User: The target is a glyoxalase-like domain-containing protein from Actinomycetota.

Target sequence: MATRLQITFDCWNVHMQCAWWAERLGYDVEDHHEVVQQLLDDGILTPELITTVNGRLAFAEAAAARDPAREGPRLYFQAVPEAKTAKNRLHLDVSRGEVPLDDVVADYVAAGAAFVENGEQPGHRWAVMTDPEGNEFCIQ

Starting minibinder: RDADSARFSLEEALEALRALAAAVEKRIDGIDPDESPEEKKAAREKLYQAVMYFLRQGLIDADDR

The predicted pose of the binder on its target:
Amino acid sequence: MATRLQITFDCWNVHMQCAWWAERLGYDVEDHHEVVQQLLDDGILTPELITTVNGRLAFAEAAAARDPAREGPRLYFQAVPEAKTAKNRLHLDVSRGEVPLDDVVADYVAAGAAFVENGEQPGHRWAVMTDPEGNEFCIQ
Amino acid sequence: RDADSARFSLEEALEALRALAAAVEKRIDGIDPDESPEEKKAAREKLYQAVMYFLRQGLIDADDR
Repeated sequence: MATRLQITFDCWNVHMQCAWWAERLGYDVEDHHEVVQQLLDDGILTPELITTVNGRLAFAEAAAARDPAREGPRLYFQAVPEAKTAKNRLHLDVSRGEVPLDDVVADYVAAGAAFVENGEQPGHRWAVMTDPEGNEFCIQ
Repeated sequence: RDADSARFSLEEALEALRALAAAVEKRIDGIDPDESPEEKKAAREKLYQAVMYFLRQGLIDADDR
């Protein structure tokens, strides 16, 4: 039996990164409004630990997204003070399915990704990209 | 049992956090208010870290699916 995974992103902008990846992957952003409101009412959270996203309460320093089919790993986004200074040594491979690679790349760039370079082998092409905070990933 | 952690309900998670919060406040009430503002801050920080831990573990994510 395989161990379940969760993917965690260290971020400057947890809500932007969470919404961006959720939109790209077809994931649902977790709605924490009722939980945050309850914790605030109980005196467990204070207002500086809270923000609003699309008119709903959220944790200031964390966000999460889930695959609505519950097949892919939960994505968790946590605030860190450090800027990214070097290439990541782990990255995601994102499947394009049957959509032409150049069309998916253009959609990702329009959404805020950056194109880095194409890779190619006989019968196989991919694109190296970065997300809005500069994390490397591939479309293939 | 399902592998999606259905045993620990949101309500149980909130009750656990409330119990921790009460213990933290009781500890703070025992600290000299004039001499140890840093100890009070540290106690409240532990409560916040417990909240973040529960969120990271998916125990308070309010997923109703």

Model: All structures here are computed, and every verdict on binding comes from those predicted interfaces, not from measurement.

User: The first mutant combines A3N, G58D and D63M in the binder's loops. Ala3 has no stable contact, Gly58 grazes target Arg66 and Arg74, and Asp63 forms salt bridges with target Arg66 and Arg70. What happens?

Model: Predicted binding is weaker. Asn3 stays free, and Met63 trades the salt bridges for packing on target Glu30. Asp58 pairs with target Arg66 and Arg74 but sits near Glu30, so charge repulsion may contribute.

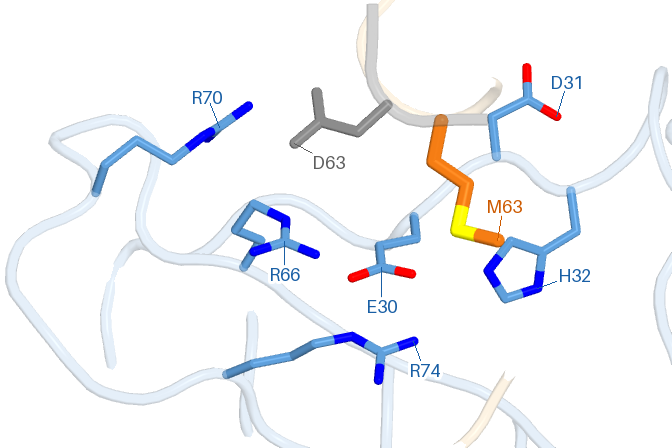
D63M near target Glu30, Arg66 and Arg70, with the old side chain gray, the new one orange and the target's residues blue. Throughout, dashed lines are the polar contacts of just the one model drawn; the text follows the consensus of the predictions, so the two can differ.

User: What about A3V, R56M and D61E? Binder Arg56, in the second helix, makes backbone hydrogen bonds with target Gln6 and Arg74, lies against Tyr76 and hydrogen-bonds to Gln78. Binder Asp61 pairs with target Arg66 and rests near Glu30.

Model: This mutant ranks lower. Val3 is free, and Glu61 keeps the salt bridge while leaving target Glu30. Met56 retains the backbone bonds and packing but loses target Gln78, a possible cost of having no polar tip.

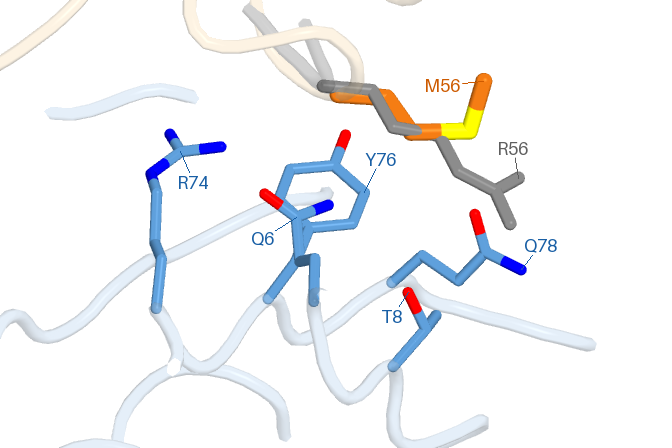
R56M among target Gln6, Arg74, Tyr76 and Gln78.

User: And D63H alone, replacing the aspartate that pairs with target Arg66 and Arg70?

Model: It is predicted to be harmless. His63 makes no lasting contact, which suggests those salt bridges are dispensable.

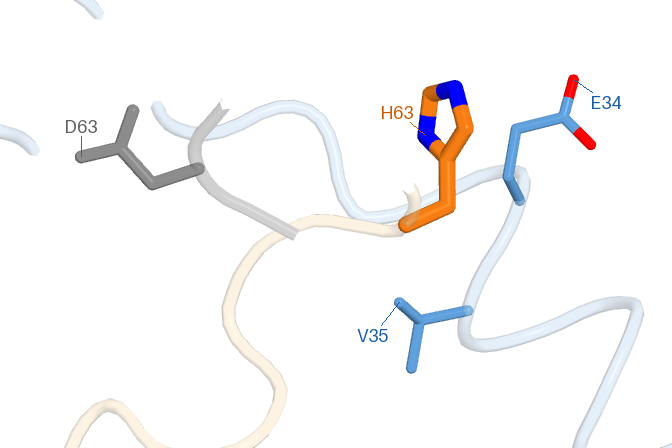
D63H near target Glu34 and Val35, with the old binder overlaid on the new pose.

User: R65Q changes the binder's terminal residue, which has no stable contact. Does it matter?

Model: Predicted binding is about the same. Gln65 is equally unattached, so the charge here probably matters little.

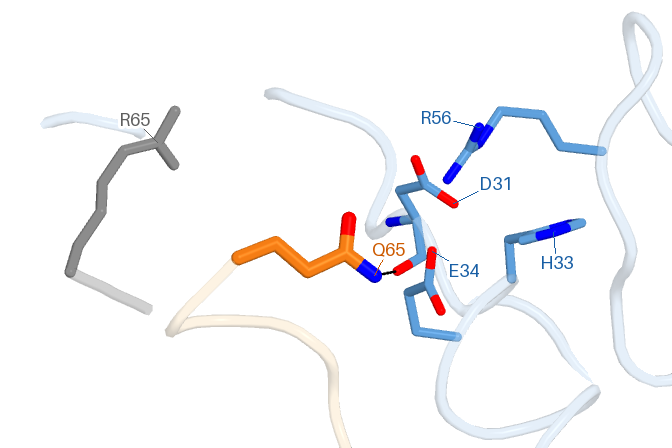
R65Q near target Asp31, His33 and Glu34, with the old binder overlaid on the new pose.

User: Next come L47K, R56K and R65I. In the binder's second helix, Leu47 rests on target Ile44 and Arg56 reaches Tyr76 and Gln78, while the binder's Arg65 is free.

Model: Together they are predicted to impair binding severely. Lys56 preserves arginine's contacts and Ile65 is free, but binder Asp61 loses target Glu30 and Arg66. Lys47 still touches target Ile44, and a charge on that hydrophobic spot is a plausible cause, though it is not isolated.

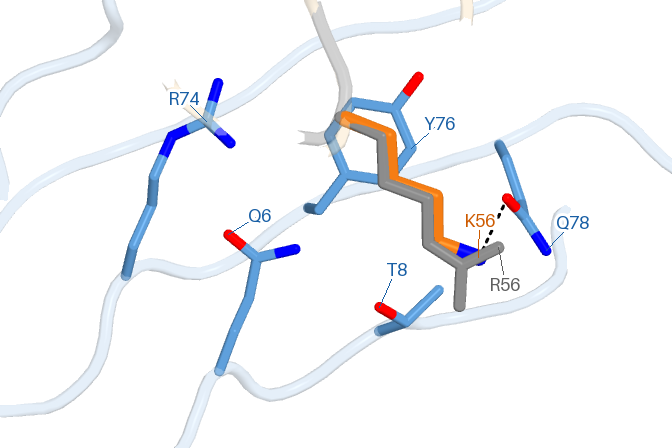
R56K beside target Gln6, Tyr76 and Gln78.

User: How about A21K, R56L and A62R? Ala21, in the binder's first helix, brushes target Ile44. Arg56 holds its site by target Tyr76 and Gln78, and loop residue Ala62 skims target Asp31 and Val35.

Model: The mutant ranks far lower. No reliable bound structure emerges, so contacts cannot explain why. Leucine could not hydrogen-bond to target Gln78, but either new long, charged side chain might also interfere.

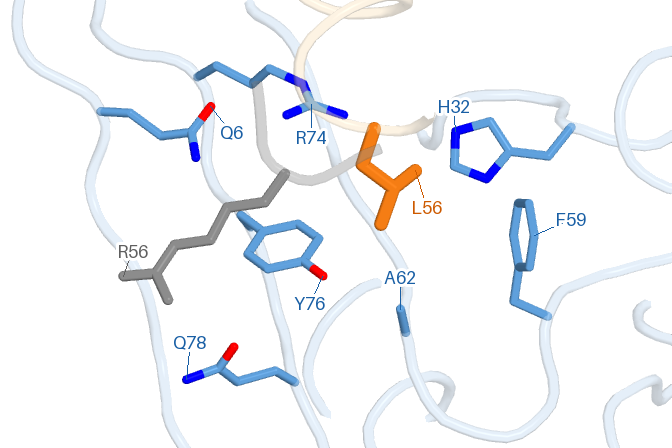
R56L with target Gln6, Arg74, Tyr76 and Gln78.

User: What do L17I, L55A and R65K do? Leu17, in the binder's first helix, lightly touches target Leu39 and Ile44. Leu55, in the second, nestles against target His32, Phe59 and Tyr76, with a backbone hydrogen bond to Arg74. Binder Arg65 is free.

Model: Predicted binding is much weaker, and the binder's placement is uncertain. Alanine is probably too small to fill that aromatic site, although L17I could share the blame.

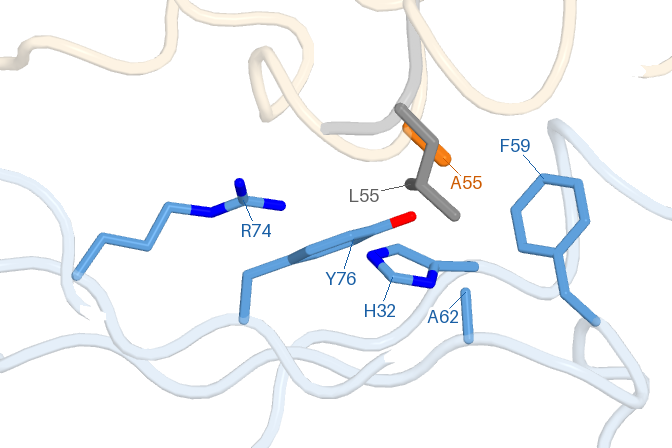
L55A among target His32, Phe59 and Tyr76.

User: I60L changes a binder loop residue that lies against target Val35. How does it fare?

Model: It is predicted to improve binding, and this mutant becomes the reference. Leu60 still meets target Val35, and binder Asp64 now rests on target Arg66. Moving the side-chain branch away from the backbone may let the loop settle better.

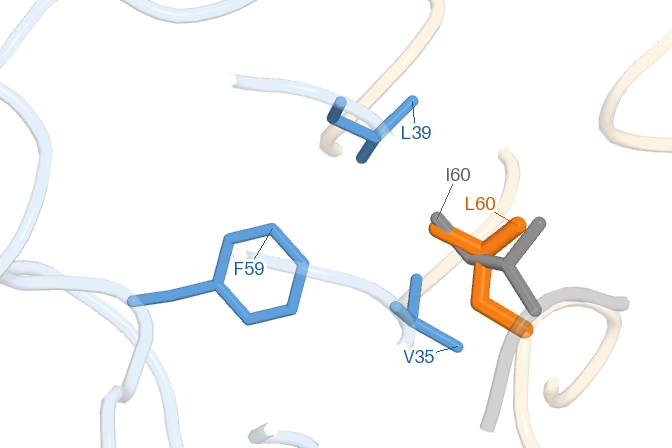
I60L near target Val35, Leu39 and Phe59.

User: Now G58F, at the binder glycine just after the second helix, which grazes target Arg66 and Arg74.

Model: This is predicted to be very harmful, leaving no trustworthy complex. The ring may not fit, or the turn may need glycine's flexibility. Either would be consistent with the earlier Asp58 mutant ranking lower.

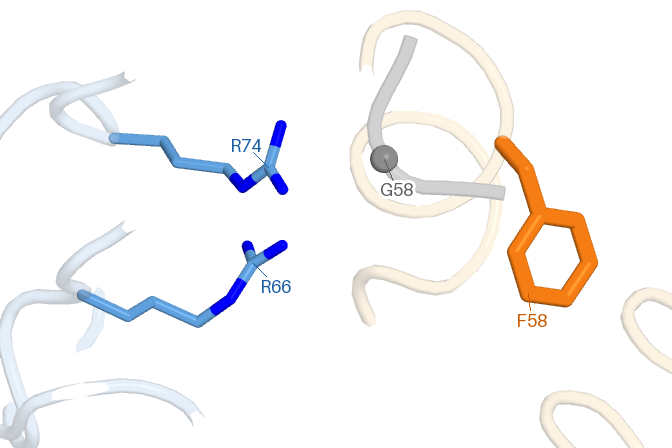
G58F beside target Arg66 and Arg74.

User: What about A21H, R56K and Q57E? In this reference, binder Ala21 sits against target Ile44. Arg56 keeps its backbone bonds and target Tyr76 but lacks the Gln78 bond, and binder Gln57 brushes target Arg74.

Model: The ranking is essentially unchanged, so the reference stays. His21 covers target Gly43 and Ile44 and hydrogen-bonds to the Asp42 backbone, Lys56 reaches target Gln78, and Glu57 still only brushes target Arg74. The added contacts do not explain the flat result.

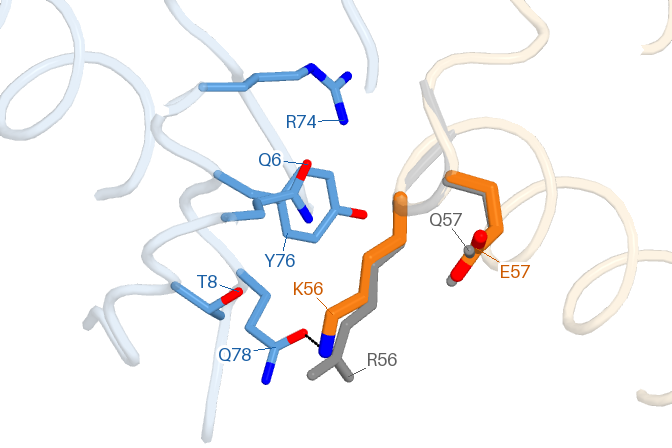
R56K and Q57E near target Arg74, Tyr76 and Gln78.

User: Consider A3N, R56A and L60W. Binder Ala3 is free, Arg56 lies along target Tyr76, and Leu60 meets target Val35.

Model: Predicted binding is far weaker. Asn3 stays free, Ala56 keeps the backbone bonds and touches target Tyr76, and Trp60 spreads onto target Leu39 and Phe59. However, binder Asp64 loses target Arg66, and binder Arg65 approaches the like-charged target Arg70. The bulky tryptophan may displace the tail, or alanine may cover too little surface.

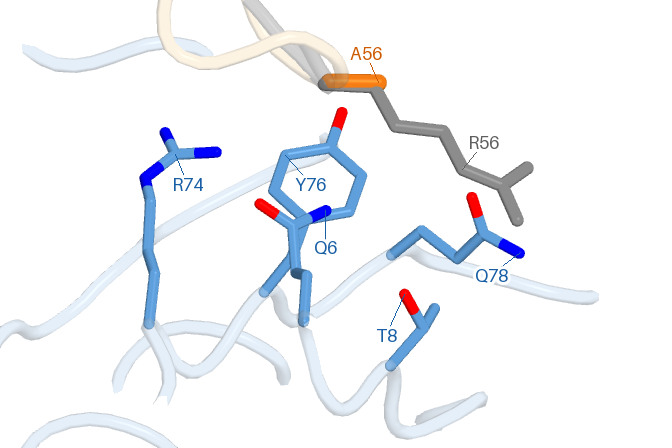
R56A with target Gln6, Arg74 and Tyr76.

User: And A62P alone? Ala62, in the binder's tail, has no stable contact in this reference.

Model: It is predicted to be neutral and is not kept. Pro62 skims target Asp31, and binder Asp63 replaces Asp64 as a partner of target Arg66, apparently an even exchange.

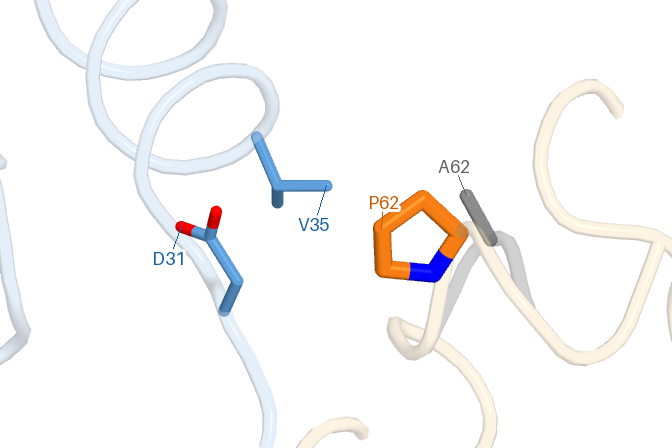
A62P near target Asp31 and Val35.

User: What follows from L17G, R18K and V51L? Binder Leu17 grazes target Leu39 and Ile44, and Arg18 forms a salt bridge with target Asp42. Val51, in the binder's second helix, lightly touches target Leu39, Ile44, Leu45 and Phe59.

Model: This mutant ranks much lower, with no dependable binding geometry. Glycine may destabilize the first helix, leucine may crowd the hydrophobic patch, or lysine may pair less well with target Asp42. These effects cannot be separated.

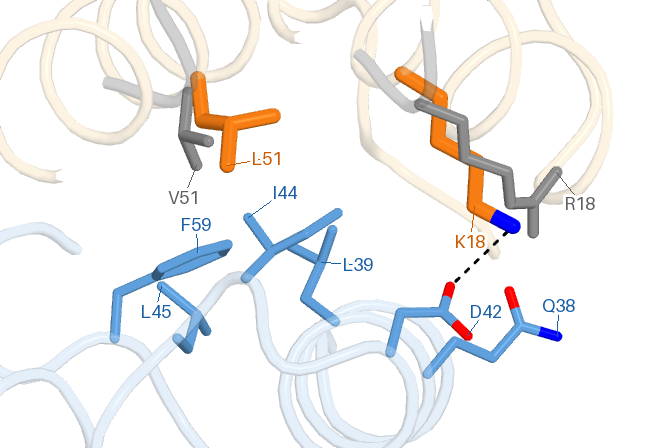
R18K and V51L near target Leu39, Asp42, Ile44 and Phe59.

User: How about A3G, L10K and Y48L? Binder Ala3 is free, and Leu10, in the first helix, touches target Val35. Tyr48, in the second, lies on target Leu45 and Leu49 and hydrogen-bonds to Glu61.

Model: They are predicted to impair binding. Gly3 is free, Lys10 brings a charge to target Val35, and Leu48 keeps only target Leu49. Binder Asp64 also loses target Arg66. Removing tyrosine's ring and hydroxyl is a likely cost, as is the lysine on a nonpolar surface.

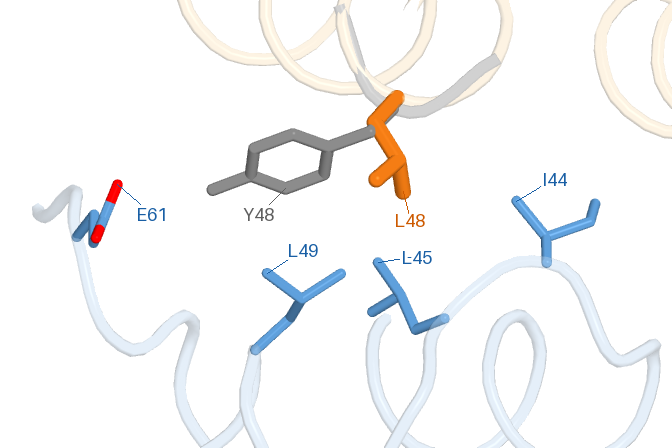
Y48L with target Leu45, Leu49 and Glu61.

User: Next are R56K, A62P and D64N. Binder Arg56 lies along target Tyr76, Ala62 is free, and Asp64 pairs with target Arg66 and Arg70.

Model: Predicted binding is stronger, making this the new reference. Lys56 adds packing on target Thr8 and a hydrogen bond to Gln78. Pro62 skims target Asp31 and His32, and Asn64 lets go while binder Asp63 pairs with target Arg70. R56K and A62P have each appeared without a gain, so the benefit may come from D64N or from the combination.

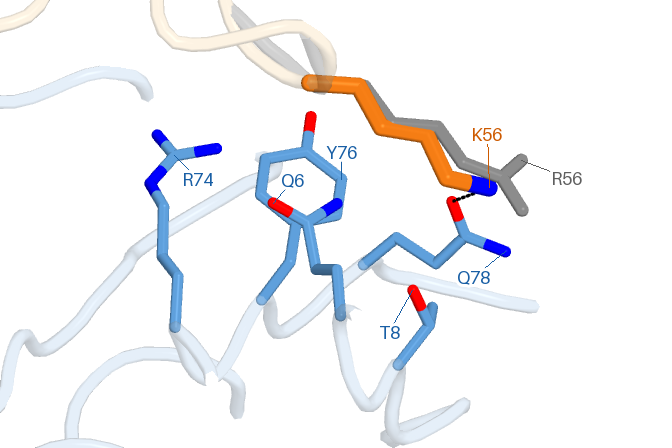
R56K among target Thr8, Tyr76 and Gln78.

User: What about A21H, I31L and A43L? Binder Ala21 touches target Ile44, while Ile31 in a loop and Ala43 in the second helix have no stable target contact.

Model: The mutant ranks higher and becomes the reference. His21 extends across target Gly43 and Ile44, and the new leucines stay off the target. Wider coverage of that loop may help, but His21 appeared earlier without a gain, so the leucines could be contributing by stabilizing the binder.

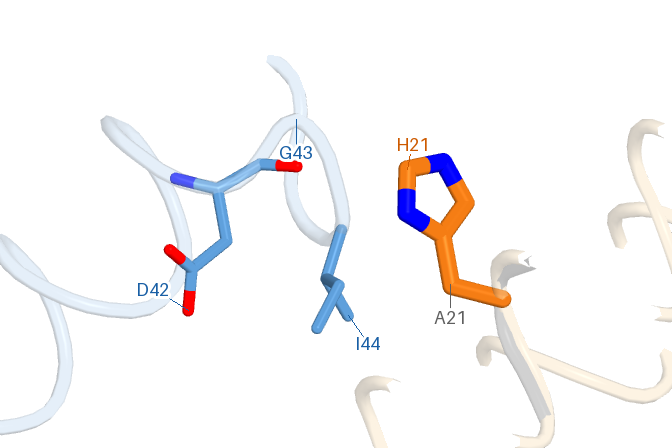
A21H beside target Asp42, Gly43 and Ile44.

User: And E12D, at a position in the binder's first helix with no lasting target contact?

Model: It is predicted to be harmless, and the reference stays. Asp12 keeps the charge and likewise lies away from the target.

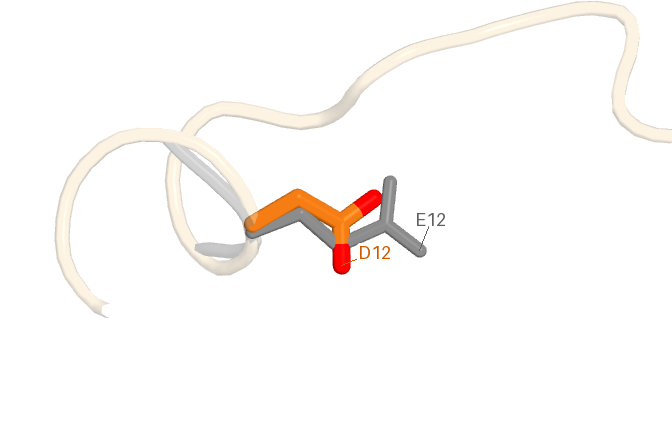
E12D, with no target residue near enough to be drawn.

User: Which design is best overall, and what does this target want?

Model: The best carries A21H, I31L, A43L, R56K, I60L, A62P and D64N. It ranks far above the start, with a confidently predicted interface.

Final sequence: RDADSARFSLEEALEALRALHAAVEKRIDGLDPDESPEEKKALREKLYQAVMYFLKQGLLDPDNR

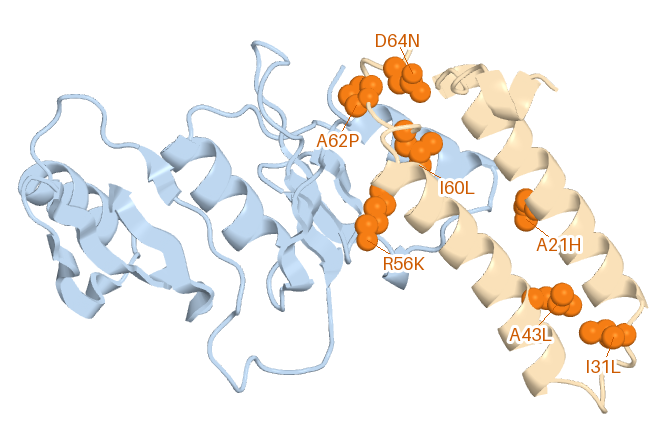
The final complex, with the target pale blue, the binder pale orange and the side chains that differ from the start as orange spheres.

The predictions favor a hydrophobic face of moderately sized side chains. Binder Leu10 and Leu60 cover target Val35, Leu14 meets target Leu39, Leu47 meets target Ile44, and Met52 meets target Phe59. Binder Leu55 fills the aromatic site of target His32, Phe59 and Tyr76. Only the leucine at position 60 is shown on its own to improve predicted binding.

Around that face, the favored design has side chains that can both pack and make polar contacts. Binder Arg18 pairs with target Asp42, His21 covers target Gly43 and Ile44, and Tyr48 spans target Leu45, Leu49 and Glu61. Position 56 suits lysine or arginine, long enough to lie along target Tyr76 and reach Gln78. The binder's Asp61 and Asp63 face the target's Arg66 and Arg70, although Asp63 appears replaceable.

The predictions favor keeping glycine at binder position 58, where phenylalanine alone is very harmful. With less certainty, because these mutations come in groups, they argue against lysine at binder positions 10 and 47, alanine at 55, nonpolar residues at 56, tryptophan at 60, and disturbing Leu17, Tyr48 or Val51.